A binder for this site on the DUF1152 domain-containing protein from Methylosinus has to handle a crowded mixture of charges. Glutamates sit among arginines and lysines, aromatic rings lie between them, and much of the surface is loop, with backbone groups open to hydrogen bonding. Any polar group that the binder covers gives up its water and needs a suitable partner in return. All the structures and changes in binding described here come from computation, and none has been measured.

Target sequence: MQIPFFRALEDSQRILIAGCGGGFDIVSGLPLHVFLRNAGKNVFLANLSFARVDLASRKKIGPAGRLVDLDSHMQGYFPERHLVDWLAARGCEPKVFAFEKTGVRPLRQSYEALVTLLKVDTIILVDGGTDSLMKGDEAALGTIEEDALSIAAVHQLEGVRKFLVCLGFGVDHYHGVCHHSFLENTAELIRSGGFLGCVSVSPGTPEGDALLDAVDYLNERQPNSKSIVANSITSAIRGGFGNRHDTERTRGTELFINALMALYWCYDLAAVVRGMGFYEAIAGSEKFHEVENAIRIHHAYAEKRDWKNLPL

Starting binder sequence: QLEELASRLPSEEMARRFIRLVDRIERKLGRALTDDELYFIFVDFRRYYDDDADEDYIVDIIIYYLE

This is the structural model for those sequences.
Amino acid sequence: MQIPFFRALEDSQRILIAGCGGGFDIVSGLPLHVFLRNAGKNVFLANLSFARVDLASRKKIGPAGRLVDLDSHMQGYFPERHLVDWLAARGCEPKVFAFEKTGVRPLRQSYEALVTLLKVDTIILVDGGTDSLMKGDEAALGTIEEDALSIAAVHQLEGVRKFLVCLGFGVDHYHGVCHHSFLENTAELIRSGGFLGCVSVSPGTPEGDALLDAVDYLNERQPNSKSIVANSITSAIRGGFGNRHDTERTRGTELFINALMALYWCYDLAAVVRGMGFYEAIAGSEKFHEVENAIRIHHAYAEKRDWKNLPL
Amino acid sequence: QLEELASRLPSEEMARRFIRLVDRIERKLGRALTDDELYFIFVDFRRYYDDDADEDYIVDIIIYYLE
């Protein structure tokens, strides 16, 4: 049974997979990278970066972007640079495009430059987590600011197909992403035609095993910079279950590993943005702090939905 | 302000690390942070904490964005 998301990609030929909220988000896109490459597509990788990419690379892409490749300098925290090494070891093109955290306008300009350079026809934003789907009236928004920046910037592009994919339902619950609100928002997208289906990342598939291998690789290369989100997702893919705390960083919280964390949830980006209550407030931003402040103000004055547990 | 933001974090350990990070940044800057600067750091800290990023590196990056 083919889900609508893959049907929408049938005519896509030059696909950019980009980490939505930054950091390890691009790693959550690797199952799609493997799948789409094996389907004969040209697939490129980008990420919103938390690193000083301006110190690592002189290869500019618009005002806020850089090409990270084998010539780029390593830093103490640089998931994109380690991913380049991992791609090279697999015989894939060892390139990741990285964007600095700016406002929506410079980020859009950088995406435009990249789309033109690579002749991209389709962009898939990937969130390792689910806070990218928050609308602004939930009890809490998780760490939405970076996701909202990327969503708004990509939404403003013309001439490309645009999607949002979340991996890791429940993984960011401890940051204030309510399970009930995520599912309620998905139900609204179903009614509006903006939900494009779910698909699991399974062990023993080329797609699933690539993600497992990439996260293991990064854990070995950045042993002091292990992602809670990425490791929770891979634990779930391997059949992990229950309140599990692989690090002291989550001690005293609930981090419930379960099979739903292994699902991709796929959405039409325009439909997501139509529900995003703060989009107009961030759309013209120049600096990241403007995005932060606009979302904070919007949320402060919103009539908020209550935090609710699932009845399951 | 600092206590209020720290109280919104999901654990005492995370709250202690945030307070320590703010103290390190203030010492390196040689001044107190404004409420808006504290909120900026609060946003960034949560993302770096999830990835267990190197604290010396976090301090340098945050100071770069504050200047």

The starting design, a 67-residue minibinder, meets the target mainly through its third helix and the loop that follows, with further contacts from the fourth helix and from Pro10 and Met14. It is the first reference. Each mutant is made from the current reference and compared with it, and one that ranks better takes its place.

The first mutant combines Pro10 to Arg with Met14 to Ser, and it ranks worse. In the reference, the binder's Pro10, in a loop, rests against target Tyr174, and Met14, in the second helix, lies against target His175. The mutant cannot be placed reliably on the target, so its contacts are unknown. Trading nonpolar side chains for polar ones may remove useful cover from these rings, but the loss cannot be assigned to either mutation. Neither is kept.

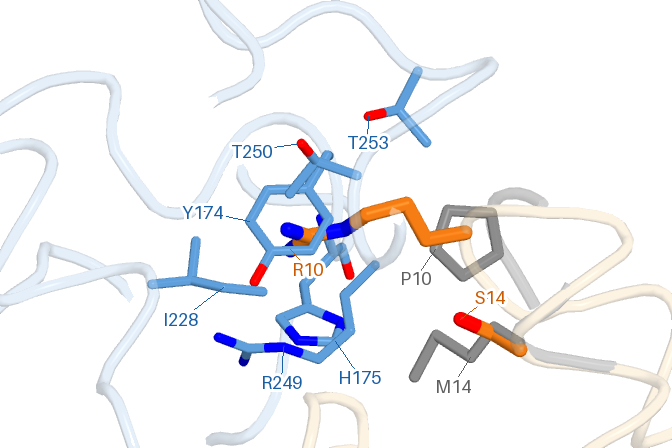
Pro10 to Arg and Met14 to Ser, laid onto the reference pose near target Tyr174 and His175, with old side chains in gray, new ones in orange and target residues in blue. The close-ups each come from a single predicted structure, whose polar contacts are dashed; a bond that most other predictions lack is treated as absent in the text.

Ala53 to Val, in the loop after the binder's third helix, is predicted to be beneficial. Both side chains touch target Tyr77, and valine plausibly offers the ring a little more nonpolar surface while staying compact. Elsewhere, binder Tyr39 gains contact with target Glu292, binder Tyr48 loses its hydrogen bond to the backbone of target Phe50, and binder Tyr57 no longer lies against target Gln75. Val53 joins the reference.

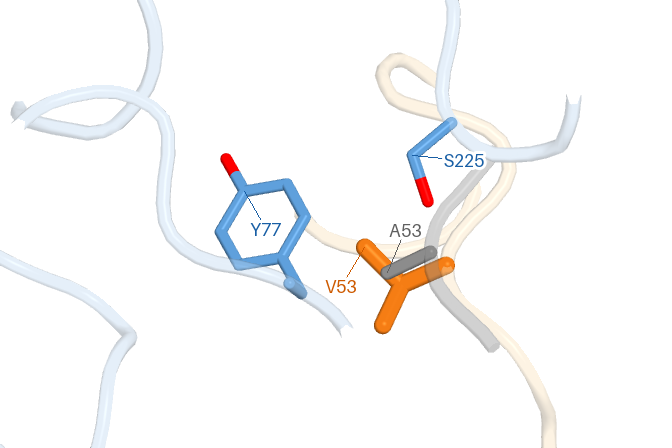
Ala53 to Val, beside target Tyr77 and Ser225.

With Phe40 to His, the design is expected to be a much weaker binder. The phenylalanine, on the binder's third helix, leans on target Phe288 and Glu292, whereas the histidine mutant yields no trustworthy model of the complex. Histidine keeps a flat ring but adds nitrogens that need hydrogen-bond partners, which suggests that nonpolar character matters here. Phe40 stays.

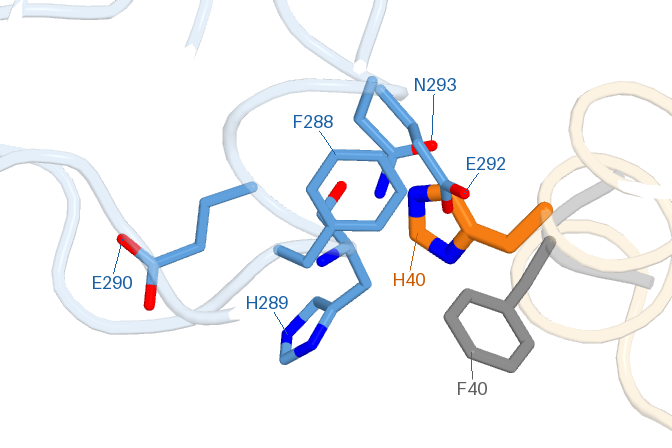
Phe40 to His, laid onto the reference pose near target Phe288, His289 and Glu292.

Asp51 to Lys ranks far worse. The binder's Asp51, at the end of the third helix, sits against target Phe24 and Tyr77, hydrogen bonds to Tyr77 and pairs its backbone with that of target Lys226. With lysine, the binding mode becomes uncertain. A long, positive side chain is probably a poor substitute for a short hydrogen-bond acceptor, although this mutant cannot separate length from charge. The aspartate is retained.

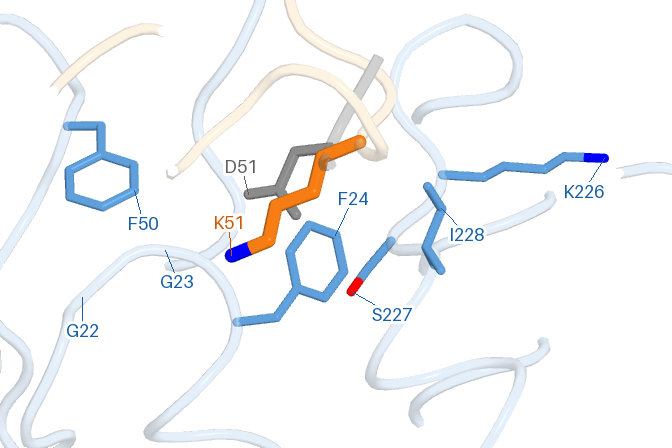
Asp51 to Lys, laid onto the reference pose among target Phe24, Phe50, Lys226 and Ser227.

Met14 to Phe is predicted to be neutral. In this reference the binder's methionine only grazes target His175, and the phenylalanine finds no lasting contact with the target. Binder Phe40 picks up contact with target His289, without an overall gain. Position 14 appears to be peripheral, and the reference is unchanged.

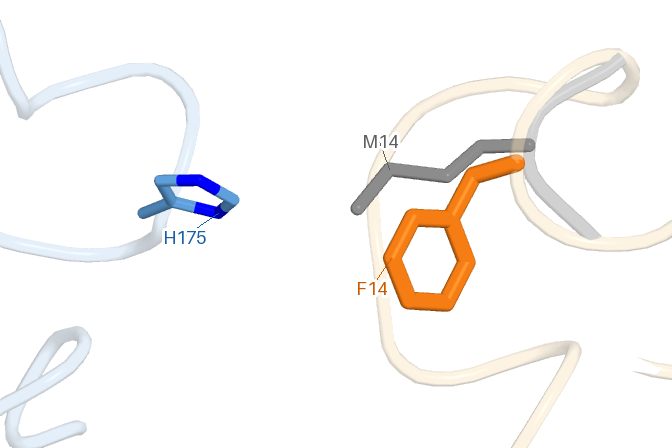
Met14 to Phe, near target His175.

Tyr64 to Glu, on the binder's fourth helix, gives a better predicted binder. The tyrosine lies against target Arg52 and hydrogen bonds to target Glu100. Glutamate instead forms a salt bridge with Arg52, which apparently outweighs its closeness to the like charge of target Asp54. Binder Phe40 gains contact with target His289, while binder Arg47 loses its salt bridge to target Glu146. The binder's Asp51 and Tyr57 also give up hydrogen bonds, to the backbone of target Lys226 and to target Gln75 respectively. Glu64 is carried forward.

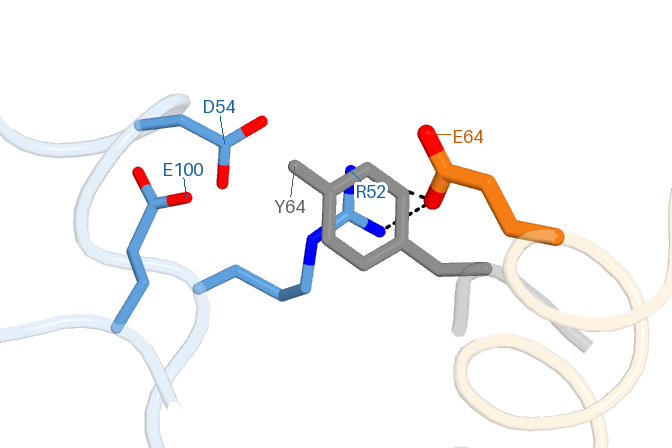
Tyr64 to Glu, with target Arg52, Asp54 and Glu100.

Tyr48 to Phe, in the third helix, is predicted to be deleterious. Either ring at this binder position sits against target Phe50. Binder Arg47 recovers its salt bridge to target Glu146, and binder Phe40 slips away from target His289. The missing hydroxyl makes no hydrogen bond to the target in this reference, so the local contacts do not explain the result. Tyr48 remains.

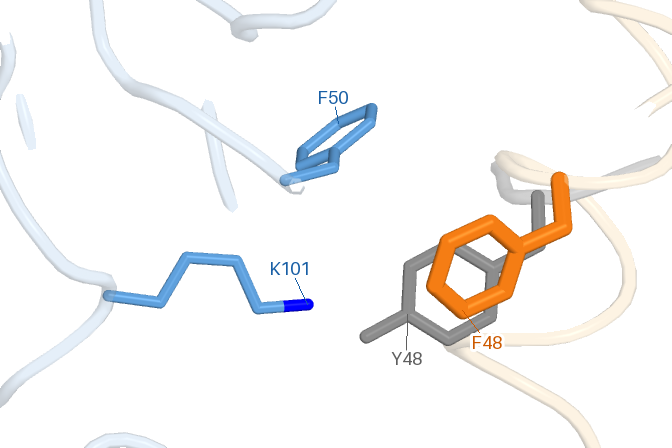
Tyr48 to Phe, with target Phe50 and Lys101.

Met14 to Leu together with Tyr57 to Trp makes a much poorer predicted binder. In the reference, binder Met14 touches target His175. Binder Tyr57, on the fourth helix, lies along target Ala51 and Arg52 and hydrogen bonds to the backbone of target Phe50. No dependable arrangement emerges for the mutant. Tryptophan is bulkier and lacks the hydroxyl, and position 14 tolerates phenylalanine, so suspicion falls on position 57, though neither mutation is tested alone. Both are dropped.

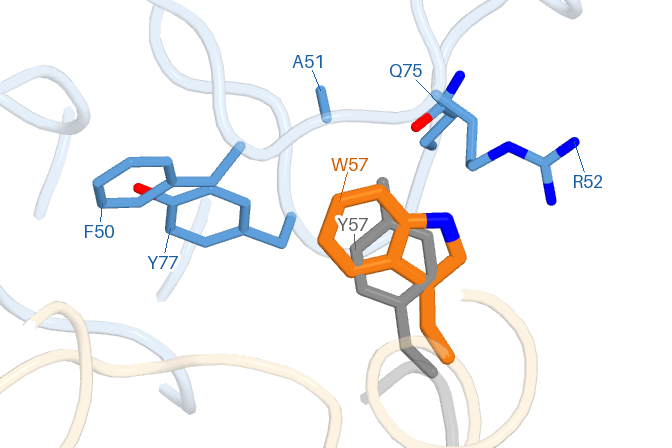
Tyr57 to Trp, laid onto the reference pose near target Phe50, Ala51, Arg52 and Tyr77.

Asp51 to Leu ranks far worse than the reference. The binder's aspartate still nestles against target Phe24 and Tyr77 and hydrogen bonds to the latter, but the leucine mutant has no well-defined position on the target. Leucine is branched like aspartate and might seem suited to aromatic neighbors, yet it cannot accept a hydrogen bond. Nonpolar contact alone seems insufficient, and Asp51 stays.

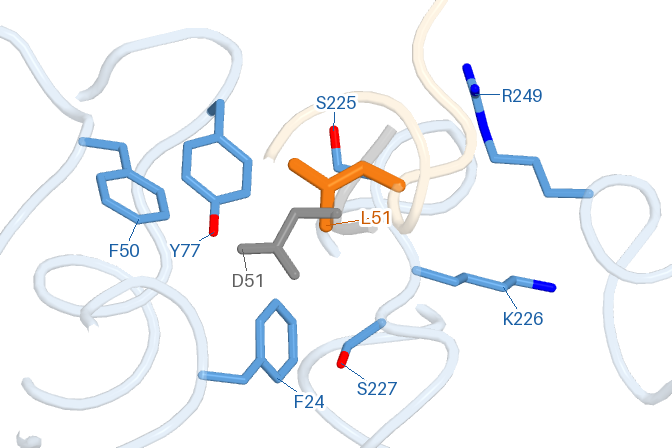
Asp51 to Leu, among target Phe24, Tyr77 and Ser227.

For Tyr49 to Leu, the prediction is strongly deleterious. The binder's Tyr49, in the third helix, lies along target Arg249, hydrogen bonds to that residue's backbone, and makes another hydrogen bond to it through its own backbone. The model of the mutant complex is too uncertain to read. Leucine could in principle keep the bond from its backbone, so the likely losses are the broad ring and the hydroxyl. The tyrosine is kept.

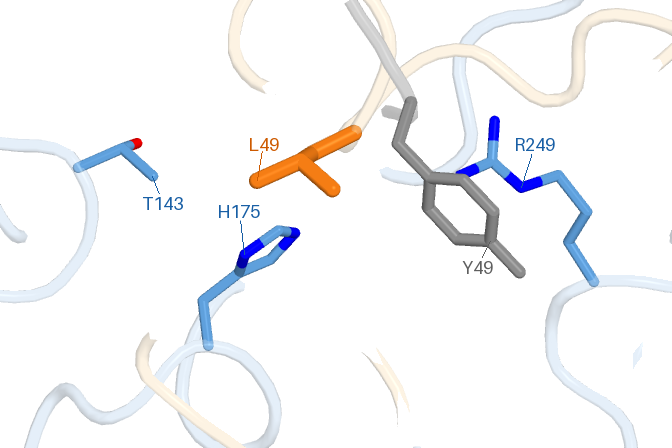
Tyr49 to Leu, with target Thr143, His175 and Arg249.

Asp51 to Asn is expected to be a far weaker binder. Asparagine nearly matches aspartate in shape and can still hydrogen bond, yet the mutant has no reliable fit to set against the reference's contacts with target Phe24 and Tyr77. Taken with lysine and leucine, this points to a need for the carboxylate itself, perhaps as a stronger acceptor for the Tyr77 hydroxyl. The binder keeps Asp51.

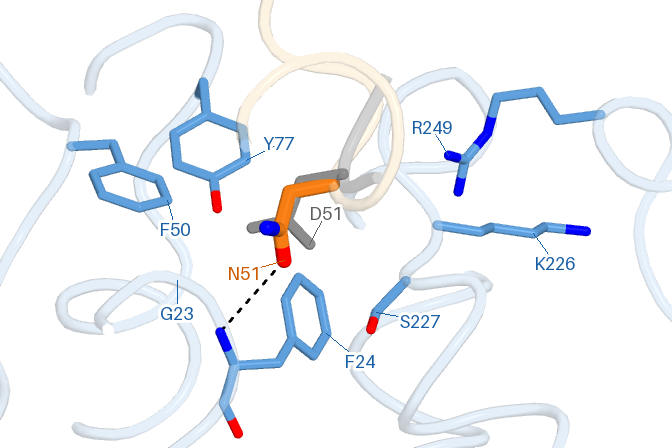
Asp51 to Asn, among target Phe24, Tyr77, Lys226 and Ser227.

Phe40 to Leu combined with Ile61 to Met is expected to be a stronger binder. The binder's Leu40 touches target His289 and Glu292, just as the phenylalanine does in this reference. On the fourth helix, Ile61 rests against target Arg52, while Met61 only brushes that residue and target Phe50. These contacts offer no clear reason for the gain, and neither mutation can claim it alone. They do suggest that position 40 can do without a ring if it stays nonpolar. Both mutations enter the reference.

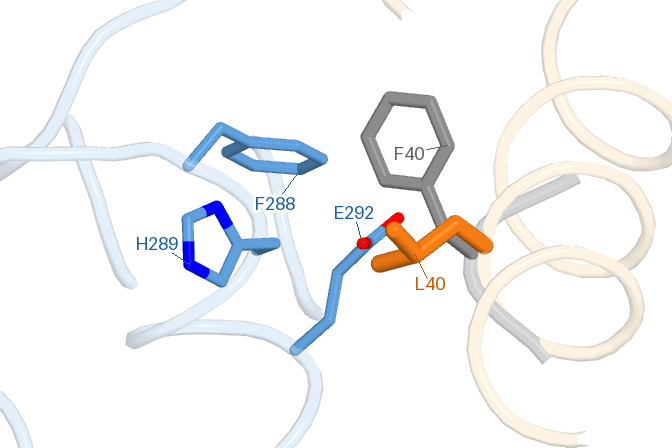
Phe40 to Leu, with target Phe288, His289 and Glu292.

Tyr48 to Phe, tried in this new reference, ranks far worse. The binder's ring again stays against target Phe50, and binder Arg47 adds a contact with target Thr143. Nothing here accounts for so large a drop. Still, the same mutation is unfavorable in two backgrounds, which argues that the hydroxyl matters, possibly for solvation or for the binder's own structure. Tyr48 is retained.

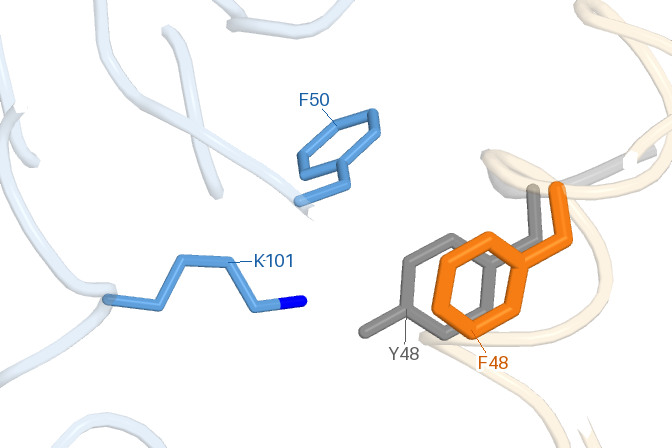
Tyr48 to Phe in the binder carrying Leu40 and Met61, beside target Phe50 and Lys101.

Val53 to Tyr produces a much poorer predicted binder. Valine in the binder's loop touches target Tyr77. Tyrosine keeps that contact, reaches target Phe50 and hydrogen bonds to its backbone. Binder Arg47 also gains salt bridges to target Glu146 and Asp147 and a hydrogen bond to the backbone of target Thr143, while binder Leu40 loses touch with target His289. The added contacts do not explain the outcome. One possibility is that the large ring fits only by shifting the binder, making valine a useful middle size between alanine and tyrosine. Val53 stays.

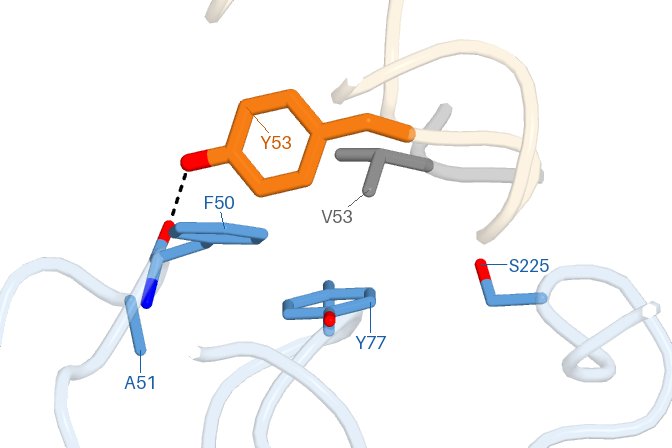
Val53 to Tyr, with target Phe50, Ala51 and Tyr77.

Tyr39 to His, on the binder's third helix, ranks better. Both rings lie against target Arg296, so the visible differences are elsewhere. Binder Leu40 and Val43 gain contact with target Phe288, and binder Arg46 with target His175. Leu40 leaves target Glu292, and binder Asp44 is no longer close to that residue's like charge. The smaller ring may let the helix settle with better nonpolar contact and less repulsion. His39 becomes part of the reference.

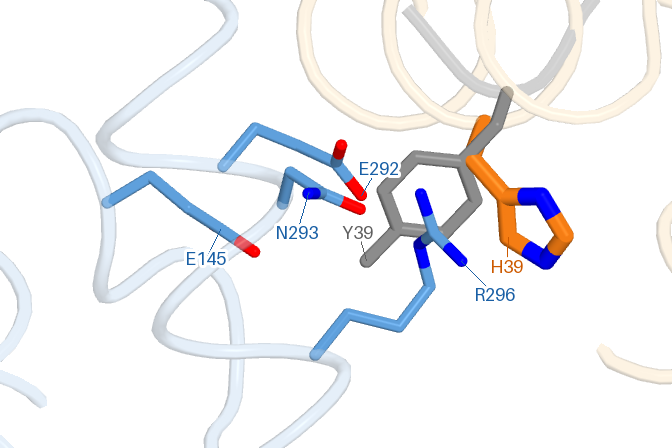
Tyr39 to His, near target Glu292, Asn293 and Arg296.

Asp52 to Gly is predicted to be beneficial. The binder's aspartate, in the loop just after the third helix, touches target Ser225 and Arg249 and forms a salt bridge with the arginine. Glycine keeps only the hydrogen bond from its backbone to Ser225. Binder Arg47 meanwhile gains a hydrogen bond to the backbone of target Gly22, giving up its close fit against target Gly21 and the salt bridge it has with target Glu146 in this reference. Glycine may relieve crowding or allow a turn that other residues find strained, enough to repay the lost charge pairs. Gly52 is adopted.

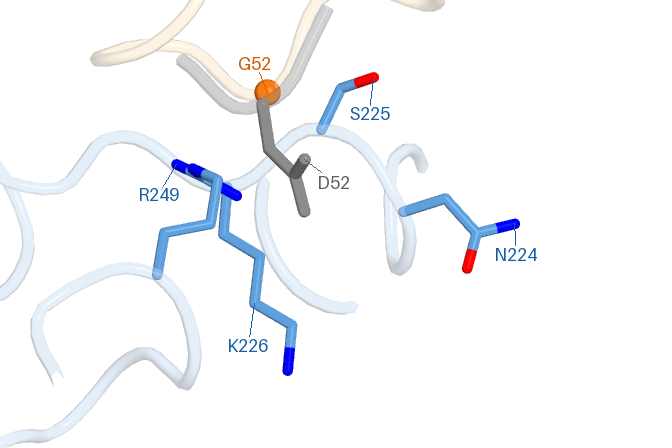
Asp52 to Gly, with target Asn224, Ser225 and Arg249.

With Gly52 to His, the design ranks far worse. The binder's histidine preserves the backbone hydrogen bond to target Ser225, adds one to the backbone of target Lys226, and presses against target Ser225, Ile228 and Arg249. However, binder Asp50 loses its backbone hydrogen bond to Arg249. Binder Arg46 trades close contact with target His175 for a bond to its backbone, and binder Arg47 moves from target Thr143 toward Gly21 and Asp25. Filling this space seems to disturb the neighbors, consistent with glycine outranking aspartate as well. Gly52 stays.

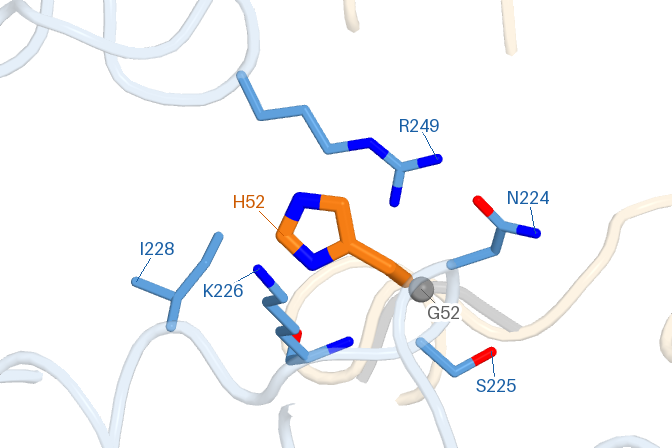
Gly52 to His, among target Ser225, Lys226, Ile228 and Arg249.

The best design overall carries Tyr39 to His, Phe40 to Leu, Asp52 to Gly, Ala53 to Val, Ile61 to Met and Tyr64 to Glu. It is expected to be a much stronger binder than the starting design, and its interface is modelled with confidence.

Final binder sequence: QLEELASRLPSEEMARRFIRLVDRIERKLGRALTDDELHLIFVDFRRYYDDGVDEDYIVDMIIEYLE

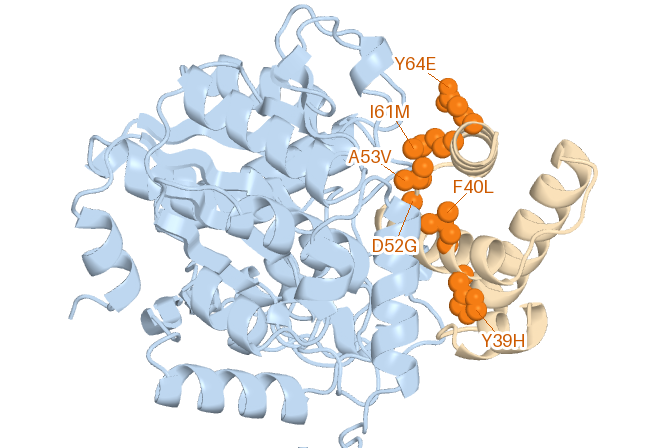
The whole final complex, with the target in pale blue, the binder in pale orange and the side chains that differ from the start as orange spheres.

The predictions favor a binder anchored by the end of its third helix: Tyr48, hydroxyl included, against target Phe50, Tyr49 along target Arg249, and the carboxylate of Asp51 at target Phe24 and Tyr77. The loop that follows does best with glycine at 52 and a compact nonpolar residue at 53. Further back along the helix, the preference is for histidine over tyrosine at 39, beside target Arg296, and a nonpolar side chain at 40, facing target Phe288 and His289. On the fourth helix, an acid at 64 suits target Arg52, and tyrosine is the safer choice at 57. The binder's Asp36, Asp44 and Arg46 pair with target Arg296, Lys101 and Glu145 respectively, and its Arg47 and Asp50 supply hydrogen bonds, but none of these is tested by mutation. The predictions argue against replacing the anchors even conservatively, against histidine at 40 and against bulky rings at 52 or 53, even where those rings add contacts with the target.